Client: The target is the DUF222 domain-containing protein from Mycobacterium.

Target sequence: MTVMANEGTEASGHVSEHAAIEHRHVDEHAALYSRHLAAHEGVYARHRDQRARLADKHVVDHERAADSMVPRRAAVAAWHAGQHLELAVRHAVQLTWLNVRHAGERAGLDRRHVTELISQERRHAEEDRG

Starting minibinder sequence: SEPFRDTDDATKGQAFDAIDDFFDKLEGFGKEYGTDEEAEDAKRKKREARAIMSALYQFNLYLVQ

Modelled complex:
């Protein structure tokens, strides 16, 4: 084994370690993305169900008010439109909070990955001094 | 890549429909059982509510970029 072969083997070891960390970082981002997508799809399904249930209640309430005077029927319709608006605001806020949380998790993962790369570079620098 | 786009679009559409439906009904109620001023107030509030909701969904677009 020559000096060049030893230096080449050590540099190849550092390159292999770099590649392994980079593959793990890619996998961790992919896993995080998958969890975030599943959470969003779950929230969207719940929101659709809530809107459907409210619409069903609206139909029943209108059937019960069918014989009422026109002003009363108009008030029931306005009340139900207000309930849909309230639900839409609640859904928008819930999606906003979810997206804030997910953005924070992505930033946290990025920070951890940067820290790991810095630590690896310091370790390789120490090894090369030896 | 289209992460979250279909559901975000459907949810956004339902929100603007809900705003329009509510304030259109308030406007109609004002015209029939209230005053012209009340009907005009409902129209103004519809525009304001739509603007606020639009800003909220623009912020959500930023967060998922």
């Amino acid at each position: 084994m020559t000096v060049m072969a030893n230096e080449g083997t050590e540099a190849s070891g550092h390159v292999s370690e770099h590649a392994a960390i980079e593959h793990r970082h890619v996998d961790e981002h992919a896993a995080l993305y998958s969890r975030h997508l599943a959470a969003h799809e779950g929230v969207y399904a719940r929101h659709r169900d809530q809107r459907a249930r409210l619409a069903d209640k609206h139909v029943v309430d209108h059937e019960r008010a069918a014989d009422s005077m026109v002003p009363r029927r108009a008030a029931v319709a306005a009340w139900h439109a207000g309930q849909h608006l309230e639900l839409a605001v609640r859904h928008a806020v819930q999606l906003t909070w979810l997206n804030v949380r997910h953005a924070g998790e992505r930033a946290g993962l990025d920070r951890r990955h940067v820290t790991e790369l810095i630590s690896q570079e310091r370790r390789h620098a120490e090894e090369d001094r030896g | 890549s289209e992460p979250f786009r279909d559901t975000d679009d459907a949810t956004k559409g339902q929100a603007f429909d809900a705003i329009d439906d509510f304030f259109d009904k308030l406007e109609g109620f004002g015209k029939e059982y209230g005053t012209d001023e009340e009907a005009e107030d409902a129209k103004r509030k519809k525009r304001e509510a739509r603007a606020i909701m639009s800003a909220l969904y623009q912020f959500n677009l930023y967060l998922v970029q």

Consultant: All the structures here come from models, and every effect on binding is predicted from them rather than measured.

Client: Does Asp6→Ala/Phe29→Ile make the binder–target association less stable?

Consultant: No, the predicted association becomes far more stable. Binder Asp6 has no steady partner, whereas Ala6 makes a backbone hydrogen bond to target Asn99. Further along the first helix, Ile29 rests against target Ala74, as Phe29 does. Binder Glu2 and Thr11 gain hydrogen bonds to target Tyr33 and Arg51, respectively. Shedding a charge or trimming a ring could help, but neither swap is isolated. Both carry forward into the parent sequence, the best design so far.

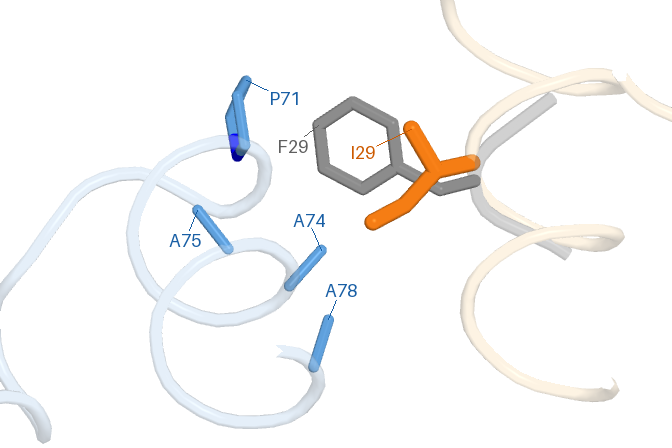
Phe29→Ile beside target Pro71, Ala74, Ala75 and Ala78, with the old side chain gray, the new one orange and target residues blue. In every panel, a dashed line is a polar contact in that particular model; only those that persist from model to model count as bonds in the text.

Client: For the Asn60→Tyr candidate, which way does binding move, if at all?

Consultant: Downward: predicted binding deteriorates sharply. Asn60, in the binder's second helix, hydrogen-bonds to target Thr96 and Asn99. With tyrosine, the binder cannot be placed reliably. The long aromatic side chain probably cannot reproduce the small amide's bonding geometry.

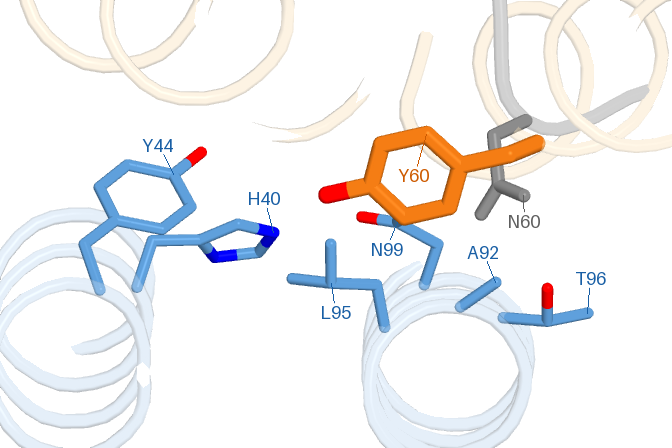
Asn60→Tyr overlaid on the parent's pose, near target Leu95, Thr96 and Asn99.

Client: Does Arg5→Met/Tyr33→Phe gain or lose affinity compared with the parent sequence?

Consultant: It loses a great deal of predicted affinity. In the parent, binder Arg5 makes a backbone hydrogen bond to target Tyr44, and binder Tyr33 lies against target Pro71. The candidate gives up a charge and a hydroxyl together and has no trustworthy bound structure, so the cause is unclear.

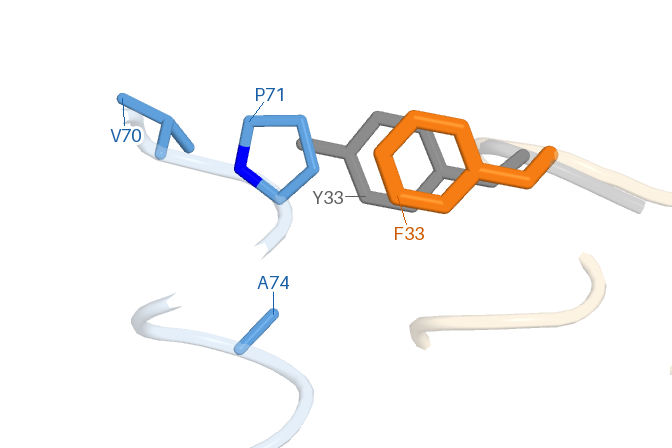
Binder Tyr33→Phe overlaid on the parent's pose, near target Val70, Pro71 and Ala74.

Client: Does Ala10→Phe/Val64→Ser make this a better or a worse binder?

Consultant: A much worse binder, by prediction. Binder Ala10 only grazes target Arg51, and binder Val64 brushes target Asn99 and Arg106. Neither replacement holds a steady contact, and binder Ala18 loses its packing against target Leu85. These modest changes don't fully explain so large a drop.

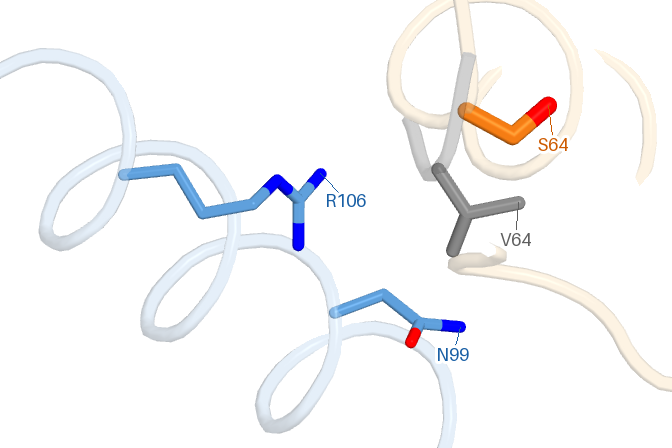
Val64→Ser beside target Asn99 and Arg106.

Client: Does Leu63→His make the association less stable?

Consultant: Yes, the modelled association becomes far less stable. Leu63, near the binder's C-terminus, nestles against target Asn99 and Val100 and makes a backbone hydrogen bond to target Arg106. The histidine candidate has no dependable placement. A flat, polar ring is probably a poor substitute for leucine against the greasy valine.

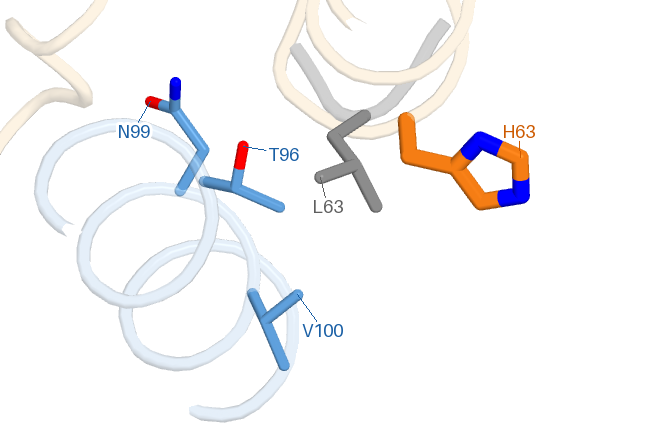
Leu63→His overlaid on the parent's pose, near target Thr96, Asn99 and Val100.

Client: For Leu56→Pro/Phe59→Leu, what is the direction of any change in binding?

Consultant: Steeply downward, in the prediction. Binder Leu56 covers target Ala92 and Thr96, and binder Phe59 also leans on that threonine. How the candidate sits is uncertain. Proline lacks the backbone hydrogen that a helix needs and may distort the second helix, though losing the phenyl ring could contribute.

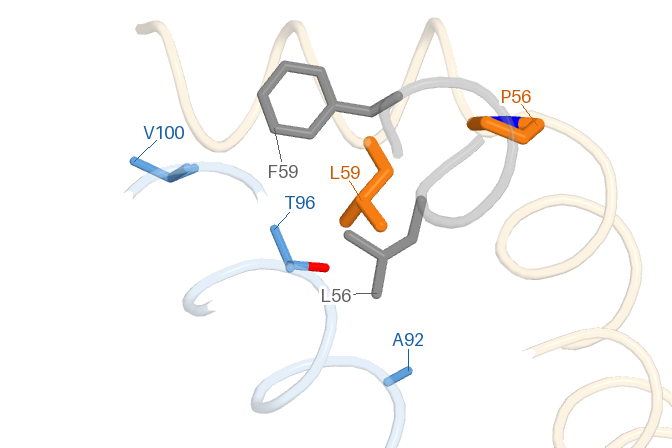
Leu56→Pro/Phe59→Leu overlaid on the parent's pose, near target Ala92, Thr96 and Val100.

Client: Does the Ala6→Arg/Thr11→Glu candidate gain or lose affinity?

Consultant: It loses predicted affinity by a wide margin. Binder Thr11 hydrogen-bonds to target Arg51, while Glu11 forms a salt bridge there and also bonds to target His47. However, Arg6 loses alanine's backbone bond to target Asn99, and binder Glu2, Phe4 and Arg5 each lose a contact. Disruption near the binder's N-terminus may outweigh the attractive new charge pair, but the swaps can't be judged separately.

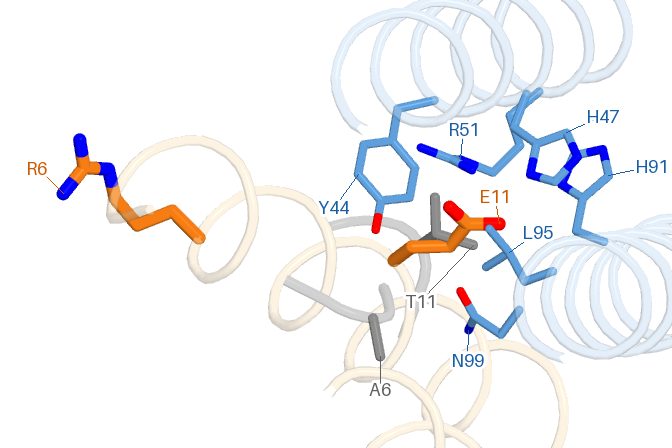
Ala6→Arg/Thr11→Glu with target Tyr44, His47, Arg51 and Asn99.

Client: Could you assess whether Val64→Ser alone makes a better or a worse binder?

Consultant: It is expected to be a worse binder. Valine lightly touches target Asn99 and Arg106, while serine keeps only the glancing contact with Arg106. A little nonpolar bulk may be useful at this edge. The drop is smaller than with Ala10→Phe/Val64→Ser, suggesting that Phe10 adds a penalty in that pair.

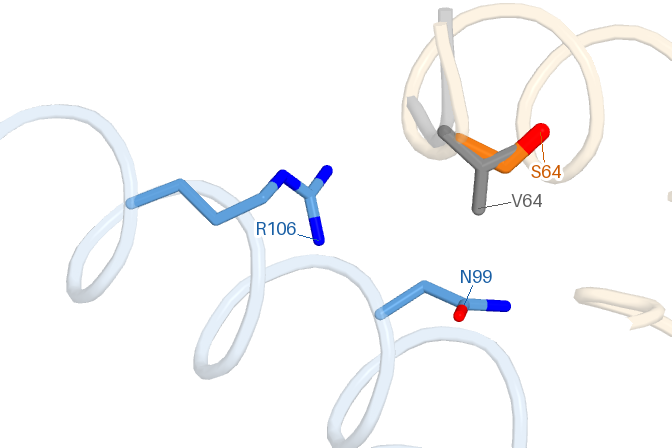
The single swap Val64→Ser with target Asn99 and Arg106.

Client: Does Arg5→Asn destabilize the association?

Consultant: No, predicted stability is about the same, and the parent sequence stays. Asn5 keeps the backbone hydrogen bond to target Tyr44, and binder Ala6 gains one to the same residue. A backbone contact can plausibly survive a change of side chain. That casts some suspicion on Tyr33→Phe in the earlier pair, although methionine at binder position 5 need not behave like asparagine.

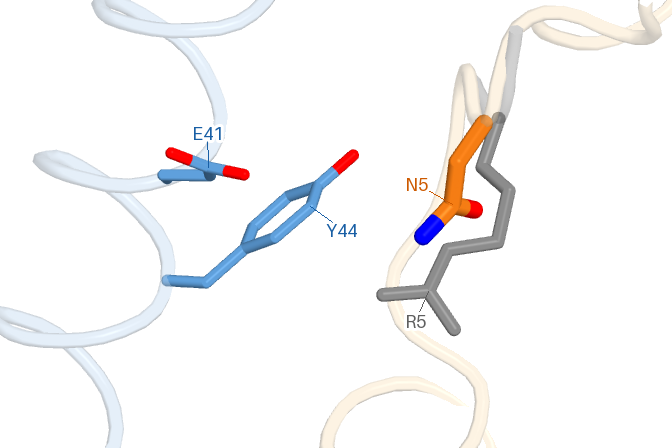
Arg5→Asn beside target Glu41 and Tyr44.

Client: For Gln58→Lys, which way does binding go?

Consultant: Essentially no change is predicted, so the swap isn't kept. Neither side chain at this second-helix position steadily touches the target, which probably explains why the added charge is tolerated. Binder Thr7 loses contact with target Leu95 at no evident cost.

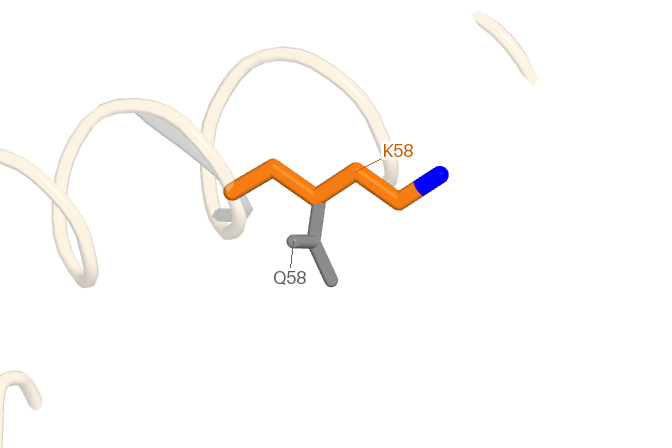
Gln58→Lys on the binder, with no target residue close enough to draw.

Client: Does Phe4→Asp/Leu63→Val gain or lose affinity against the parent sequence?

Consultant: It suffers a large loss in computed affinity. Binder Phe4 sits among target Tyr33, His36, Leu37 and His40, while binder Leu63 meets target Asn99 and Val100. No reliable bound arrangement emerges for the candidate. Aspartate would bring charge to a largely aromatic and nonpolar patch, and valine has less reach than leucine, so either could be responsible.

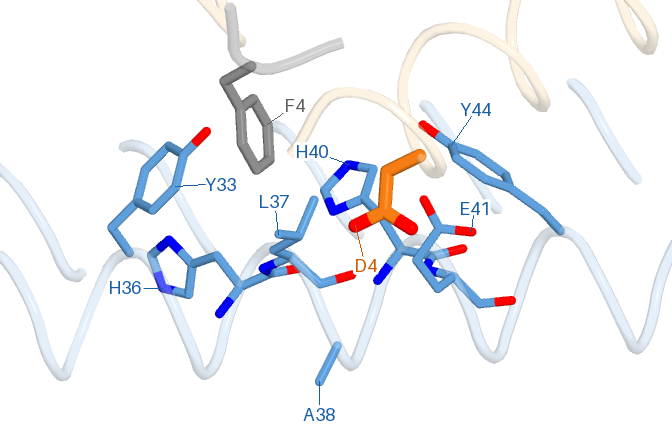
Phe4→Asp overlaid on the parent's pose, near target Tyr33, His36, Leu37 and His40.

Client: Would Ala18→Met turn this into a better or a worse binder?

Consultant: A far worse one, as modelled. Ala18, midway along the binder's first helix, fits against target His84 and Leu85. Methionine keeps His84 but trades Leu85 for target Ala88. Binder Gln14 gains a hydrogen bond to target Arg51, yet binder Glu2, Ala6 and Thr7 all lose contacts. The longer side chain may nudge the helix out of position.

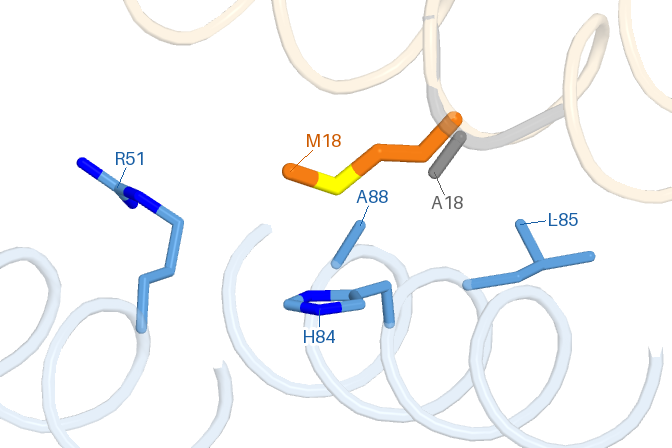
Ala18→Met with target Arg51, His84, Leu85 and Ala88.

Client: Is the association less stable with Phe4→Asn?

Consultant: Yes, it is predicted to be much less stable. Asn4 keeps none of the ring's contacts with target Tyr33, His36, Leu37 and His40, and the backbone hydrogen bonds at binder Glu2, Arg5 and Ala6 disappear too. A polar amide seems ill suited to this patch and may unsettle the neighboring stretch.

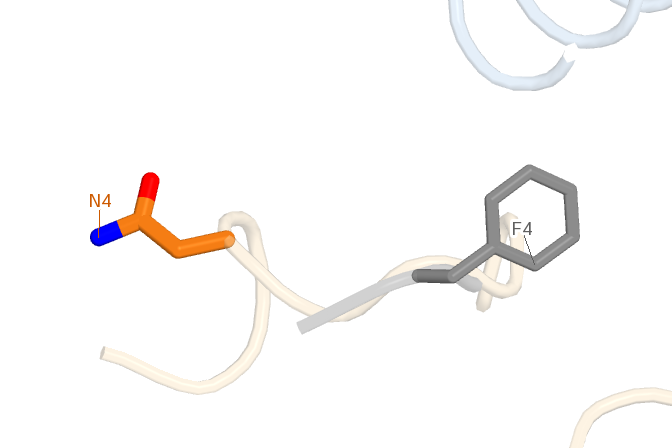
Phe4→Asn with the parent binder overlaid on the candidate's pose and no target residue close enough to draw.

Client: For Asn60→Ser, indicate the direction of any change in binding.

Consultant: Downward: computed binding deteriorates greatly. The binder's position becomes uncertain, so new contacts can't be read. Serine is polar but may be too short to reproduce asparagine's bonds to target Thr96 and Asn99. Together with the tyrosine result, this suggests the site needs a particular reach and geometry.

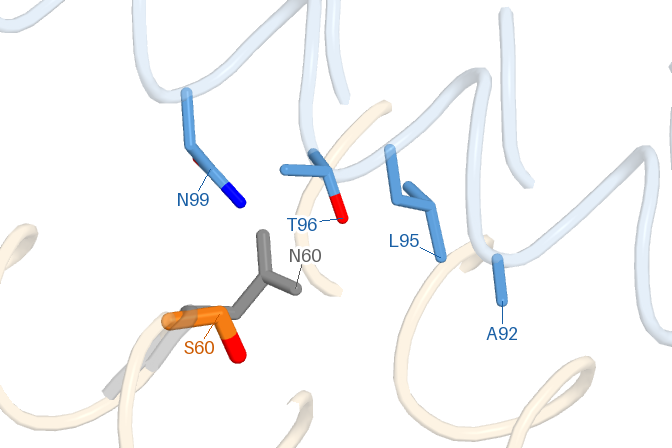
Asn60→Ser overlaid on the parent's pose, near target Ala92, Leu95, Thr96 and Asn99.

Client: Does the Lys12→Phe candidate gain or lose affinity?

Consultant: It gains predicted affinity and becomes the parent sequence. Lys12, in the binder's first helix, has no steady partner, whereas Phe12 presses against target Ala92, plausibly burying nonpolar surface. Nearby contacts rearrange: binder Thr7 and Ala10 now meet target Tyr44, and binder Asp8 hydrogen-bonds to target Asn99. The backbone bonds at binder Glu2, Arg5 and Ala6 are lost, so they appear to be replaceable.

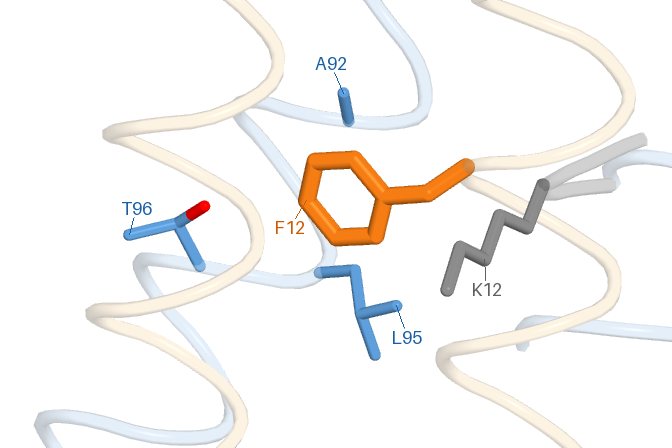
Lys12→Phe beside target Ala92, Leu95 and Thr96.

Client: Does Phe4→Ala make this a better or a worse binder?

Consultant: Neither; predicted binding stays comparable, and the parent sequence keeps Phe4. Alanine lets go of target Tyr33, His36 and Leu37 but retains His40, while binder Phe12 gains contact with target Leu95. The ring is therefore dispensable here. Asparagine's problem may be polarity more than lost bulk, or Phe12, which that candidate lacks, may compensate.

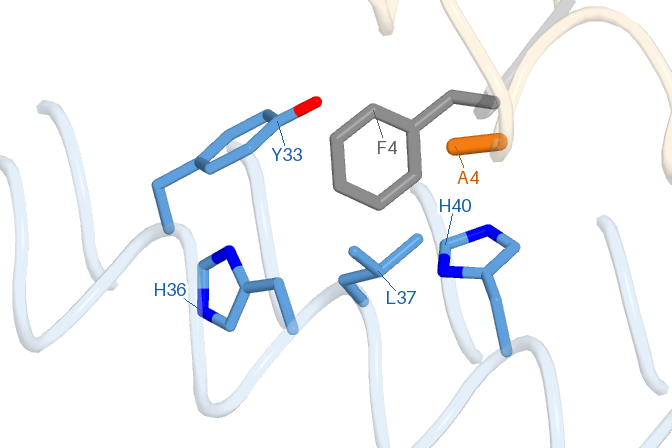
Phe4→Ala with target Tyr33, His36, Leu37 and His40.

Client: Which candidate ranks highest overall?

Consultant: The one carrying Asp6→Ala/Lys12→Phe/Phe29→Ile. It is predicted to bind far better than the start, and its interface is modelled with confidence.

Its sequence is: SEPFRATDDATFGQAFDAIDDFFDKLEGIGKEYGTDEEAEDAKRKKREARAIMSALYQFNLYLVQ

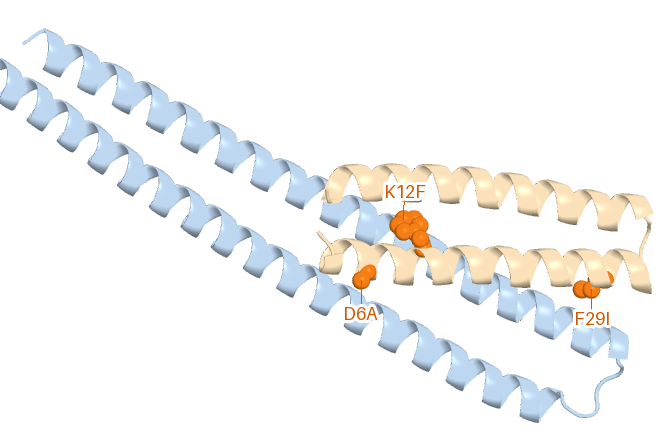
The whole final complex, with the target pale blue, the binder pale orange and the side chains that differ from the start as orange spheres.

Client: What does this target want from a binder?

Consultant: The predictions favor two helices laying mostly nonpolar side chains along the target's helical surface. On the first, binder Phe12 meets target Ala92, and binder Ala18, Ile19 and Phe22 gather around target Leu85, with alanine preferred to methionine at 18. Binder Ile29 and Tyr33 continue the strip over target Ala74 and Pro71. Ala6 and Ile29 are supported only as a pair.

On the second helix, binder Leu56, Phe59 and Leu63 cover target Ala92, Thr96 and Val100, with binder Val64 at the edge. Among them, binder Asn60 supplies an amide that bonds to target Thr96 and Asn99.

The predictions disfavor tyrosine or serine at binder position 60, polar replacements at 4, 63 and 64, and probably a large ring at 10 or proline within the second helix. They leave room for alanine at 4 alongside Phe12, and, in the earlier parent sequence, asparagine at 5 or lysine at 58.